Q: The target is a DUF2284 domain-containing protein from Eubacteriaceae, possibly just one domain of it: MEAIVDVVQGKISNYNQIDKDSIILSDEVRNLCEKNYCGSYGKNWVCPPAIENLDSIRDTFENYNNFMVLHEVYELNDSYDWEGMVNSAKDFQEKLLSVKKGFGKDFDFKIFGVGACSLCKTCTYPEDKPCRRPEDKIISLEASGIDVMSLMKDNNLQYNNGPNTVTYIGGILY

The starting design is a 72-residue minibinder: SEAARLEREIRDHLDELEEIAIEDGVDPDKAKEAKDKFLEKFQKIPEPDEDLLGLPRQAAAEFFRQQFGVLQ

In silico complex, binder last:
């Protein structure tokens, strides 16, 4: 059993190793994040413009050979239950943080998640102050230029799990 | 007011999502229903601010991605 499975197992329900070279980092996807669809652009340490540019992220990807998709399906009260979606995203982010902390000090990896950072009540980025928890922050797949729907589809993983559900996706480079 | 500005921003966001979905071949009635339902939910937020409304905007975009297959 791979060492990464020992860390992930029991912390997150669904994990699948995929071909790292199947992942496309796209300027178009990164630019959607910069259009501020979620309202978080320029407001925290894990969204543009605070995070590294896409070419730097591409360089990071070249330093690793493997990628594991992490994902959870959450049931909602109805298809438009935005509060349920927000709460589920926070739960998923907490699971990803648990995974990140489960690795040994010398294990070389990079973890990616979903959405904006929710670690602090108020982020220091707008105040032009250093991040309070730099080792705990997790950059999203979409902010990294990854079309999550295509990633799931191309690897025969189900992104749409039916009405009244939401799927949140993260990943680990290792 | 700030509340009126934020509601206008949410409405414009939902209009854009609806337009993208229809252009991609989604049933116009389903796209309109989703827009109207999310707008109804946003209008119930009692004291909106820009940070609070960022989360329901993201939720609406995620719905259109996952359920309608748009924003690719």
């Amino acid at each position: 059993m791979e060492a990464i499975v020992d860390v992930v197992q029991g912390k997150i329900s669904n994990y699948n190793q995929i071909d790292k070279d199947s992942i496309i980092l796209s300027d178009e996807v990164r630019n959607l994040c910069e259009k501020n669809y979620c309202g978080s652009y320029g407001k925290n340490w894990v969204c543009p413009p605070a995070i590294e540019n896409l070419d730097s992220i591409r360089d990071t990807f070249e330093n690793y050979n493997n990628f594991m998709v992490l994902h959870e399906v959450y049931e909602l009260n109805d298809s438009y239950d935005w509060e349920g979606m927000v709460n589920s995203a926070k739960d998923f982010q907490e699971k990803l943080l648990s995974v990140k902390k489960g690795f040994g000090k010398d294990f070389d990896f990079k973890i990616f998640g979903v959405g904006a950072c929710s670690l602090c009540k108020t982020c220091t980025y707008p105040e032009d102050k250093p991040c309070r928890r730099p080792e705990d922050k997790i950059i999203s797949l979409e902010a990294s230029g990854i079309d999550v729907m295509s990633l799931m589809k191309d690897n025969n993983l189900q992104y749409n799990n039916g009405p009244n559900t939401v799927t949140y996706i993260g990943g680990i480079l290792y | 007011s700030e509340a009126a500005r934020l509601e206008r921003e949410i409405r414009d966001h939902l209009d854009e999502l609806e337009e993208i979905a229809i252009e991609d071949g989604v049933d116009p009635d389903k796209a309109k229903e989703a827009k109207d339902k999310f707008l109804e939910k946003f209008q119930k937020i009692p004291e909106p601010d820009e940070d609070l409304l960022g989360l329901p905007r993201q939720a609406a975009a995620e719905f259109f991605r996952q359920q309608f297959g748009v924003l690719q």

Where do they meet?

A: The binder's first helix lies against target Tyr37, and its second against Asp78, Tyr80 and Trp82. Its third spans the target's helical residues Trp82, Met85 and Val86, a loop around Tyr159 and a strand around Thr167. All structures and binding outcomes here come from computation, and none from measurement. Each candidate is compared with the best design so far, called the reference.

Q: What does E50V do?

A: Binder Glu50, in helix 3, forms a salt bridge with target Lys43. The edit is predicted to weaken binding. The candidate has no reliable placement on the target, but valine cannot pair with lysine's charge, which may explain the loss.

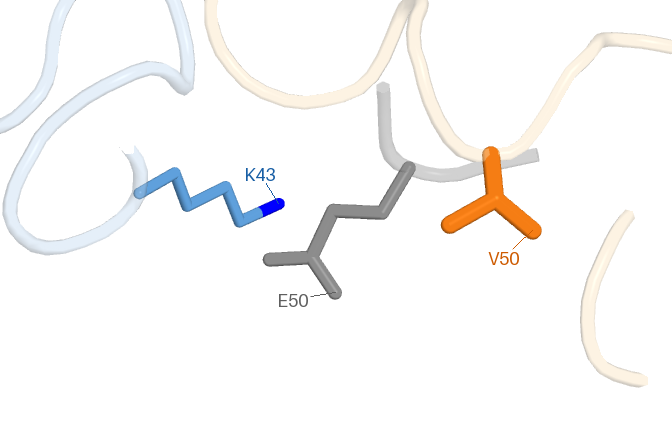
E50V is overlaid on the reference pose near target Lys43, with the old side chain gray, the new one orange and target residues blue. These views use one predicted model apiece and draw its polar contacts as dashes; some don't hold up in repeat predictions, and the text doesn't count them.

Q: And R57M, in the same helix?

A: Binder Arg57 only grazes the target loop from Asn36 to Gly39. Computed binding goes up, and this becomes the reference. Met57 rests against target Gly39, so an uncharged, flexible chain probably fits that stretch of backbone better.

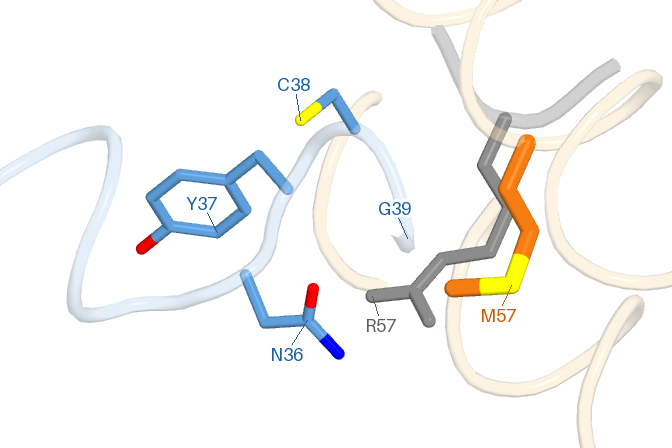
R57M is shown beside target Asn36, Tyr37, Cys38 and Gly39.

Q: How about L55Q?

A: Leu55, in the binder's third helix, leans on target Val86. Predicted affinity is about the same, so the reference stays. Glutamine keeps that contact, suggesting the spot tolerates a polar group, and binder Gln72 picks up target Asp147.

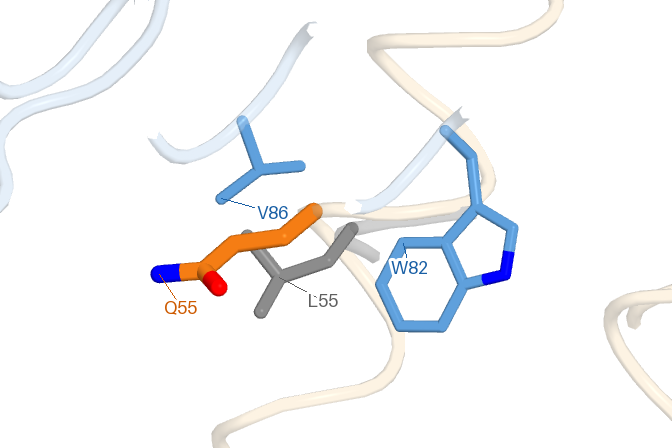
L55Q is shown with target Trp82 and Val86.

Q: What happens next door with P56H?

A: Binder Pro56 sits against target Trp82. The edit is expected to enhance affinity and is carried forward. Histidine also meets Trp82, while binder His13 loses its hold on target Tyr37 and binder Phe42 leaves Trp82. The contacts don't explain the gain, though an aromatic ring may suit tryptophan better.

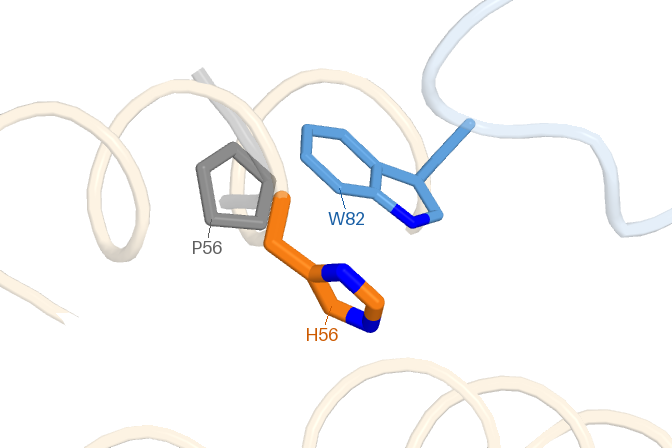
P56H is shown against target Trp82.

Q: What about Q67R?

A: Binder Gln67, late in helix 3, hydrogen-bonds to the backbone of target Gly162. Computed binding hardly moves, and the edit is dropped. Arginine keeps that bond, adds one to target Thr165's backbone and touches Pro163, with a few contacts shifting elsewhere. The cost of immobilizing a long chain may offset these additions.

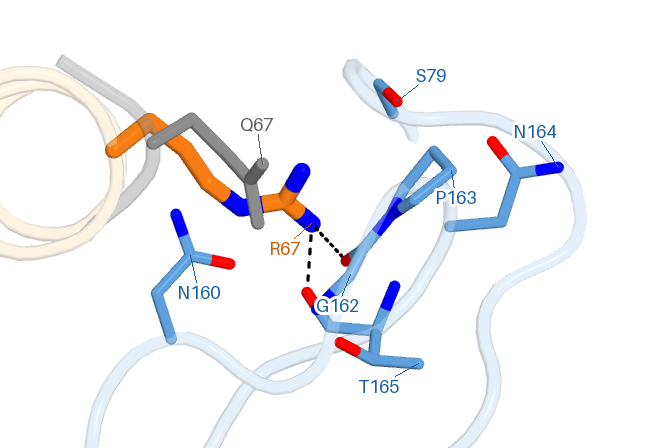
Q67R is shown near target Gly162, Pro163 and Thr165.

Q: How does A34M fare?

A: Ala34, in binder helix 2, just brushes target Tyr80. The result is a large predicted loss, with no dependable bound structure. There may be too little room for methionine, either against the target or within the binder.

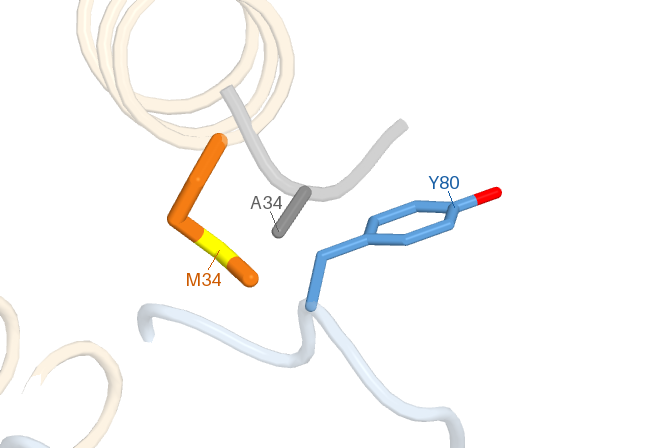
A34M is shown beside target Tyr80.

Q: What comes of I22K+K30L+Q67L?

A: Binder Ile22 in helix 1 and Lys30 in helix 2 make no lasting target contact, while Gln67 bonds to target Gly162. The combination is computed to be highly unfavorable, and its placement is uncertain. Leucine cannot make that side-chain hydrogen bond, and the other edits might disturb the fold, but their effects can't be separated.

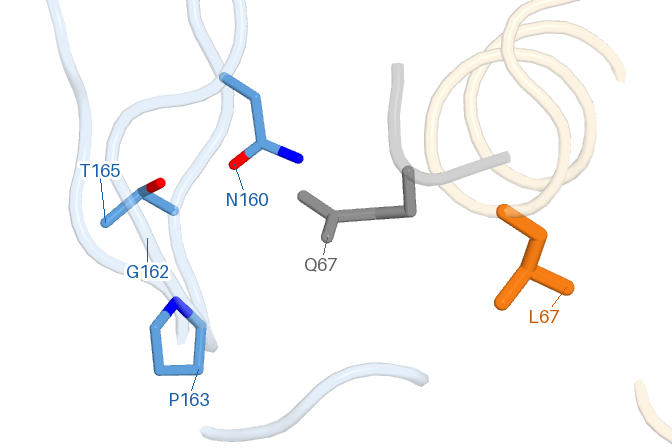
Q67L is shown near target Asn160, Gly162, Pro163 and Thr165.

Q: And Q66I?

A: Binder Gln66, in helix 3, nestles among target Tyr159, Val166 and Thr167. It hydrogen-bonds to Thr167's backbone, and its own backbone bonds to target Asn160. Computed binding goes down sharply. No trustworthy pose emerges, but branched, nonpolar isoleucine lacks the amide that probably secures this position to the strand.

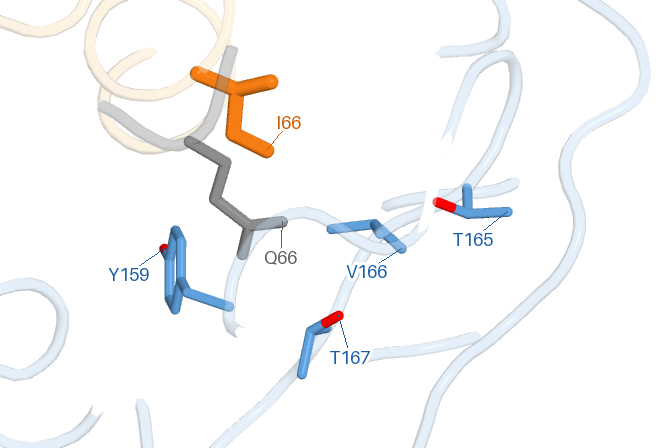
Q66I is shown with target Tyr159, Thr165, Val166 and Thr167.

Q: What does K37R do?

A: Binder Lys37 lies along target Tyr80 from helix 2. The edit is expected to reduce affinity. Arginine retains both the charge and the contact, so the cause is unclear.

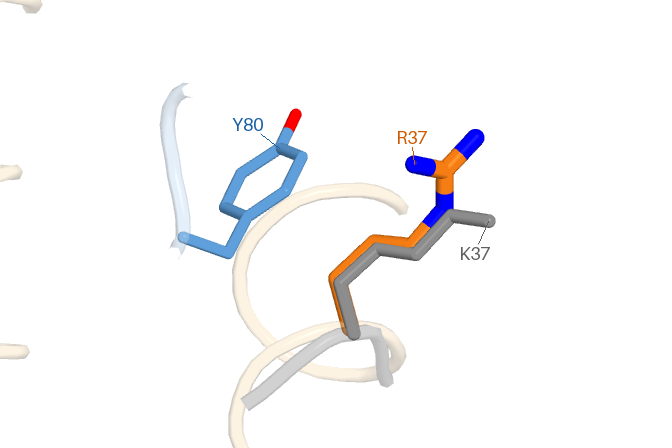
K37R is shown against target Tyr80.

Q: What about F63H?

A: Phe63, in binder helix 3, presses on target Ser79 and Tyr80. Histidine is predicted to weaken binding greatly, leaving no convincing complex. A smaller, more polar ring probably fills this space poorly.

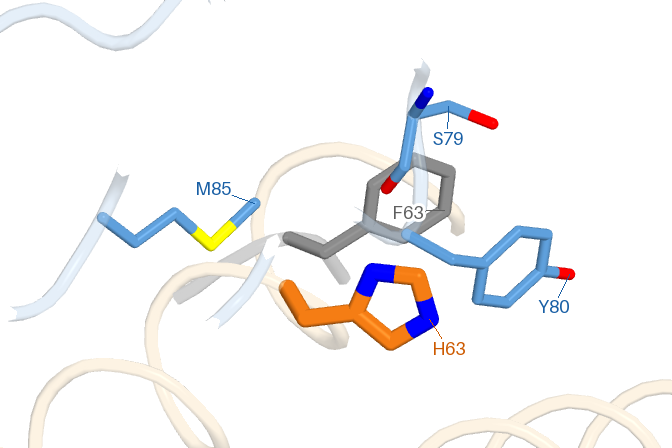
F63H is shown with target Ser79, Tyr80 and Met85.

Q: And H13E, in helix 1?

A: In the current reference, binder His13 only skims target Tyr37. Predicted affinity is essentially level, so histidine stays. Glutamate is just as peripheral, which may be why it matters little, although binder Glu62 loses contact with target Met85.

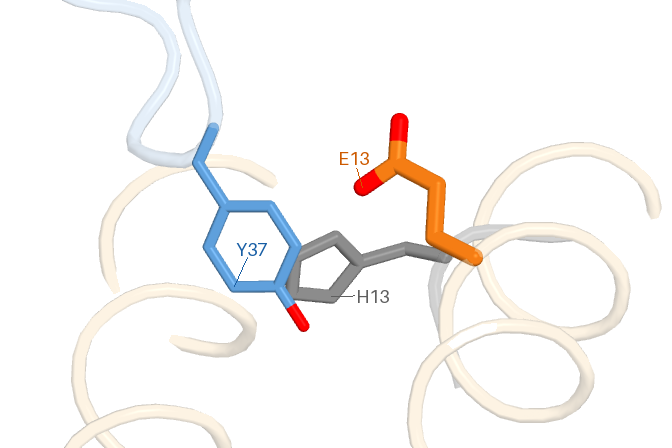
H13E is shown beside target Tyr37.

Q: What happens with Q67A?

A: This removes the binder side chain that bonds to target Gly162. Computed binding is about unchanged, and the reference stands. Alanine scarcely reaches target Asn160, while binder Met57 and Gln72 gain contacts with target Gly39 and Asp147, respectively. The Gly162 bond appears dispensable, so its loss alone is unlikely to explain I22K+K30L+Q67L.

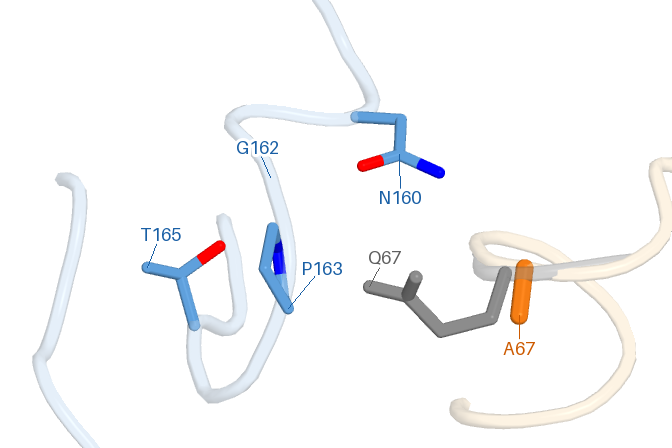
Q67A is shown near target Asn160, Gly162, Pro163 and Thr165.

Q: How does Q58H+A59Y+R65V turn out?

A: All are in binder helix 3. Gln58 touches target Cys38 and bonds to Ser40, Ala59 fits against target Trp82 and Met85, and Arg65 lies on target Tyr159. Together the edits bring a large predicted loss.

His58 keeps only Cys38, Val65 makes little contact, and Tyr59 meets target Met85, Val86 and Ala89. Binder Ile45 and Leu52 come off target Trp82, and binder Leu55 off Val86. Bulky tyrosine may wedge the surfaces apart, but no candidate tests it alone.

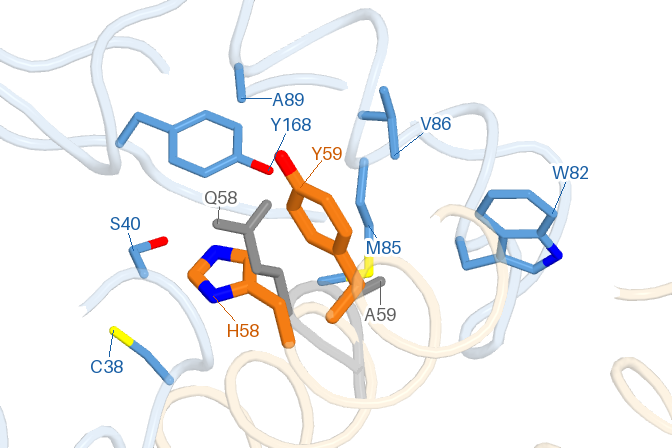
A59Y and Q58H are shown with target Cys38, Ser40, Trp82, Met85, Val86 and Ala89.

Q: And K41R+L55Q+A61H?

A: Binder Lys41, in helix 2, forms a salt bridge with target Asp78 and touches Tyr80 and Trp82. In helix 3, Leu55 meets target Val86 and Ala61 has no steady partner. This candidate is computed to be favorable and becomes the reference.

Arg41 keeps lysine's contacts and adds a hydrogen bond to Tyr80's backbone. Gln55 touches both Trp82 and Val86, and His61 reaches target Tyr37. Binder His13 and Met57 regain target Tyr37 and Gly39, while binder Arg65 stops packing against Tyr159. L55Q alone is computed to be neutral in an earlier reference, which hints at the other two edits without singling out either.

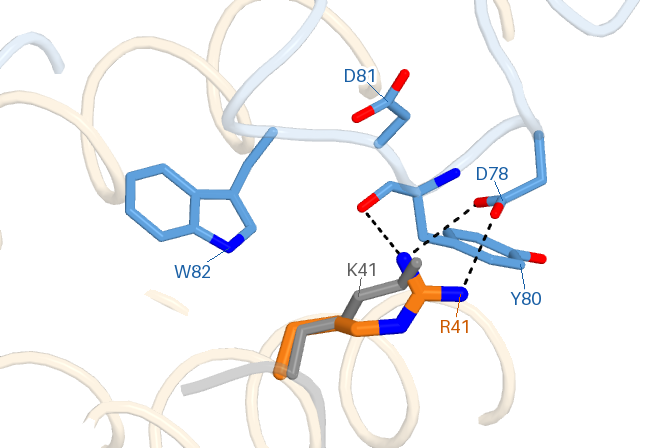
K41R is shown with target Asp78, Tyr80, Asp81 and Trp82.

Q: What does F38W do?

A: Binder Phe38, in helix 2, rests on target Tyr80. Computed binding goes down. Tryptophan reaches target Trp82 and Met85 as well, but binder Arg41, Ile20 and Arg65 lose packing against target Trp82, Tyr37 and Glu142, respectively. The larger ring seems to gain its contacts at the expense of the wider fit.

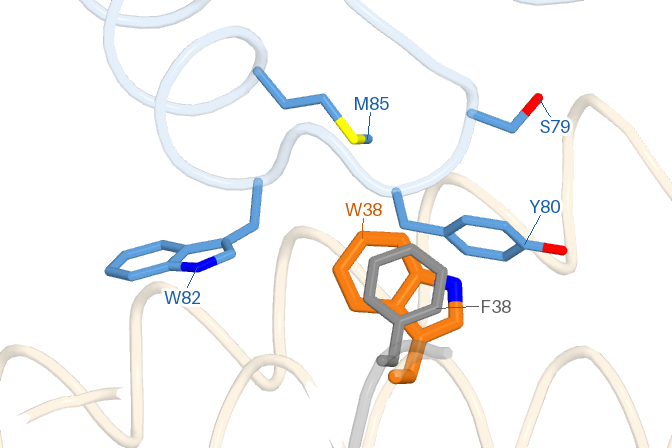
F38W is shown with target Ser79, Tyr80, Trp82 and Met85.

Q: What about R41Y?

A: Binder Arg41 pairs with target Asp78, bonds to Tyr80's backbone and lies against Tyr80 and Trp82. No real change in affinity is predicted, so arginine remains. Tyrosine hydrogen-bonds to Asp78 and touches all three residues, suggesting that a positive charge is optional here.

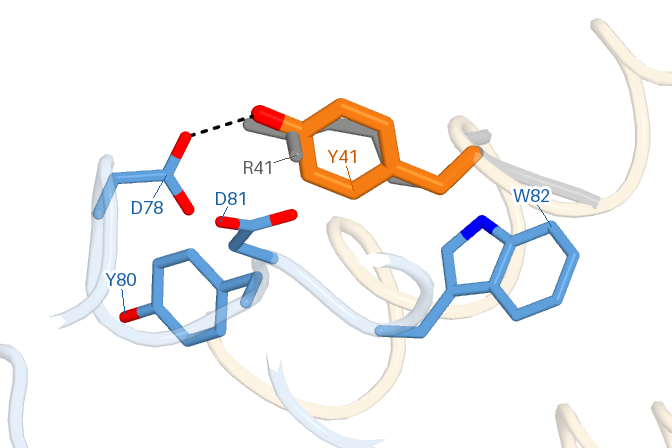
R41Y is shown with target Asp78, Tyr80, Asp81 and Trp82.

Q: How does Q66F fare?

A: Binder Gln66, in helix 3, still sits among target Tyr159, Val166 and Thr167, with hydrogen bonds to Asn160 and Thr167. The edit is predicted to weaken binding severely. Phenylalanine touches Tyr159 and Val166 but keeps neither bond. Binder Glu62 and Arg65 also lose their hydrogen bonds to target Tyr159, and binder Gln67 its bond to target Gly162, though Glu62 gains one to target Tyr168. As with isoleucine, a nonpolar side chain seems unable to stand in for the amide in this polar network.

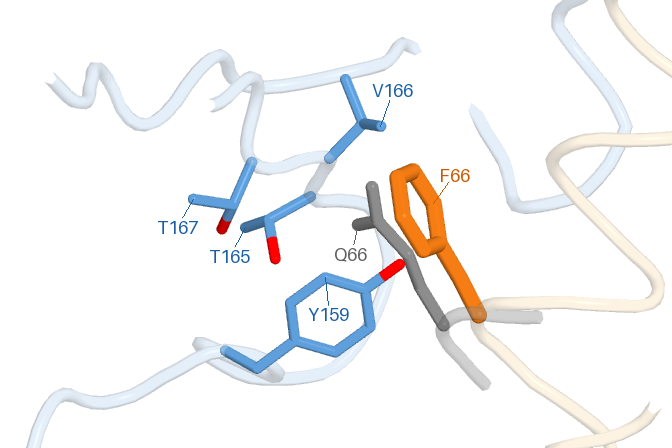
Q66F is shown with target Tyr159, Thr165, Val166 and Thr167.

Q: And D24E+F38W+Q67R?

A: Binder Asp24, in helix 1, has no stable target contact, Phe38 meets target Tyr80, and Gln67 bonds to target Gly162. The set is expected to reduce affinity. Glu24 stays out of contact, while Trp38 and Arg67 make the same additions as they do singly. Binder Arg41 again leaves target Trp82, and binder Glu62 leaves target Tyr168. F38W is the likeliest cause, since it gives a predicted loss by itself.

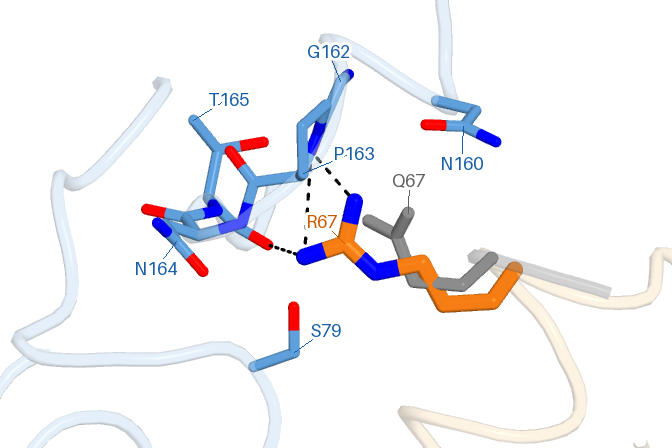
Q67R is shown near target Gly162, Pro163 and Thr165.

Q: Which design is best overall?

A: The one carrying K41R+L55Q+P56H+R57M+A61H, a large predicted gain over the start, with a confidently modelled interface. Its sequence is: SEAARLEREIRDHLDELEEIAIEDGVDPDKAKEAKDKFLERFQKIPEPDEDLLGQHMQAAHEFFRQQFGVLQ

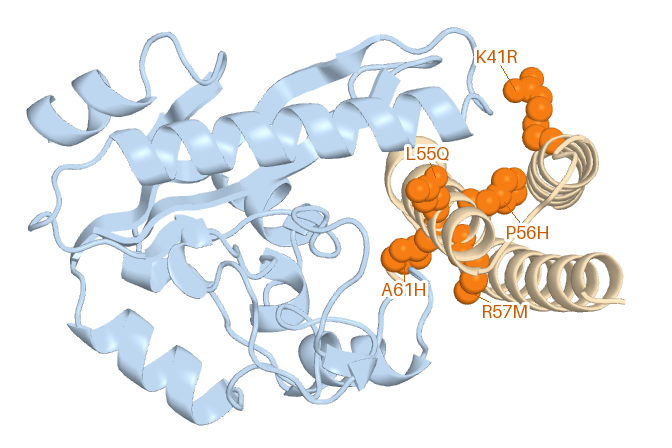
The whole final complex is shown with the target pale blue, the binder pale orange and the side chains that differ from the start as orange spheres.

Q: What does this target want from a binder?

A: The predictions favor a close fit around target Tyr80, Trp82 and Met85. On the binder, that means phenylalanine at 38 and 63, lysine at 37, histidine over proline at 56, and a small side chain at 34 and probably 59. Position 41 suits a large side chain that can also bond to target Asp78, whether arginine or tyrosine.

They also favor polar anchors: binder Gln66 against the backbone of the target's strand, and binder Glu50 opposite target Lys43. Beside target Gly39, methionine is preferred to arginine at binder position 57. Binder His61 adds a contact with target Tyr37, though its own share of the predicted gain is unknown. Binder positions 13, 55 and 67 tolerate the single edits tried there.

The predictions argue against extra bulk at 34 or 38, a smaller polar ring at 63, and nonpolar replacements at 50 or 66. An added contact at one position is worth judging by what the rest of the interface gives up for it.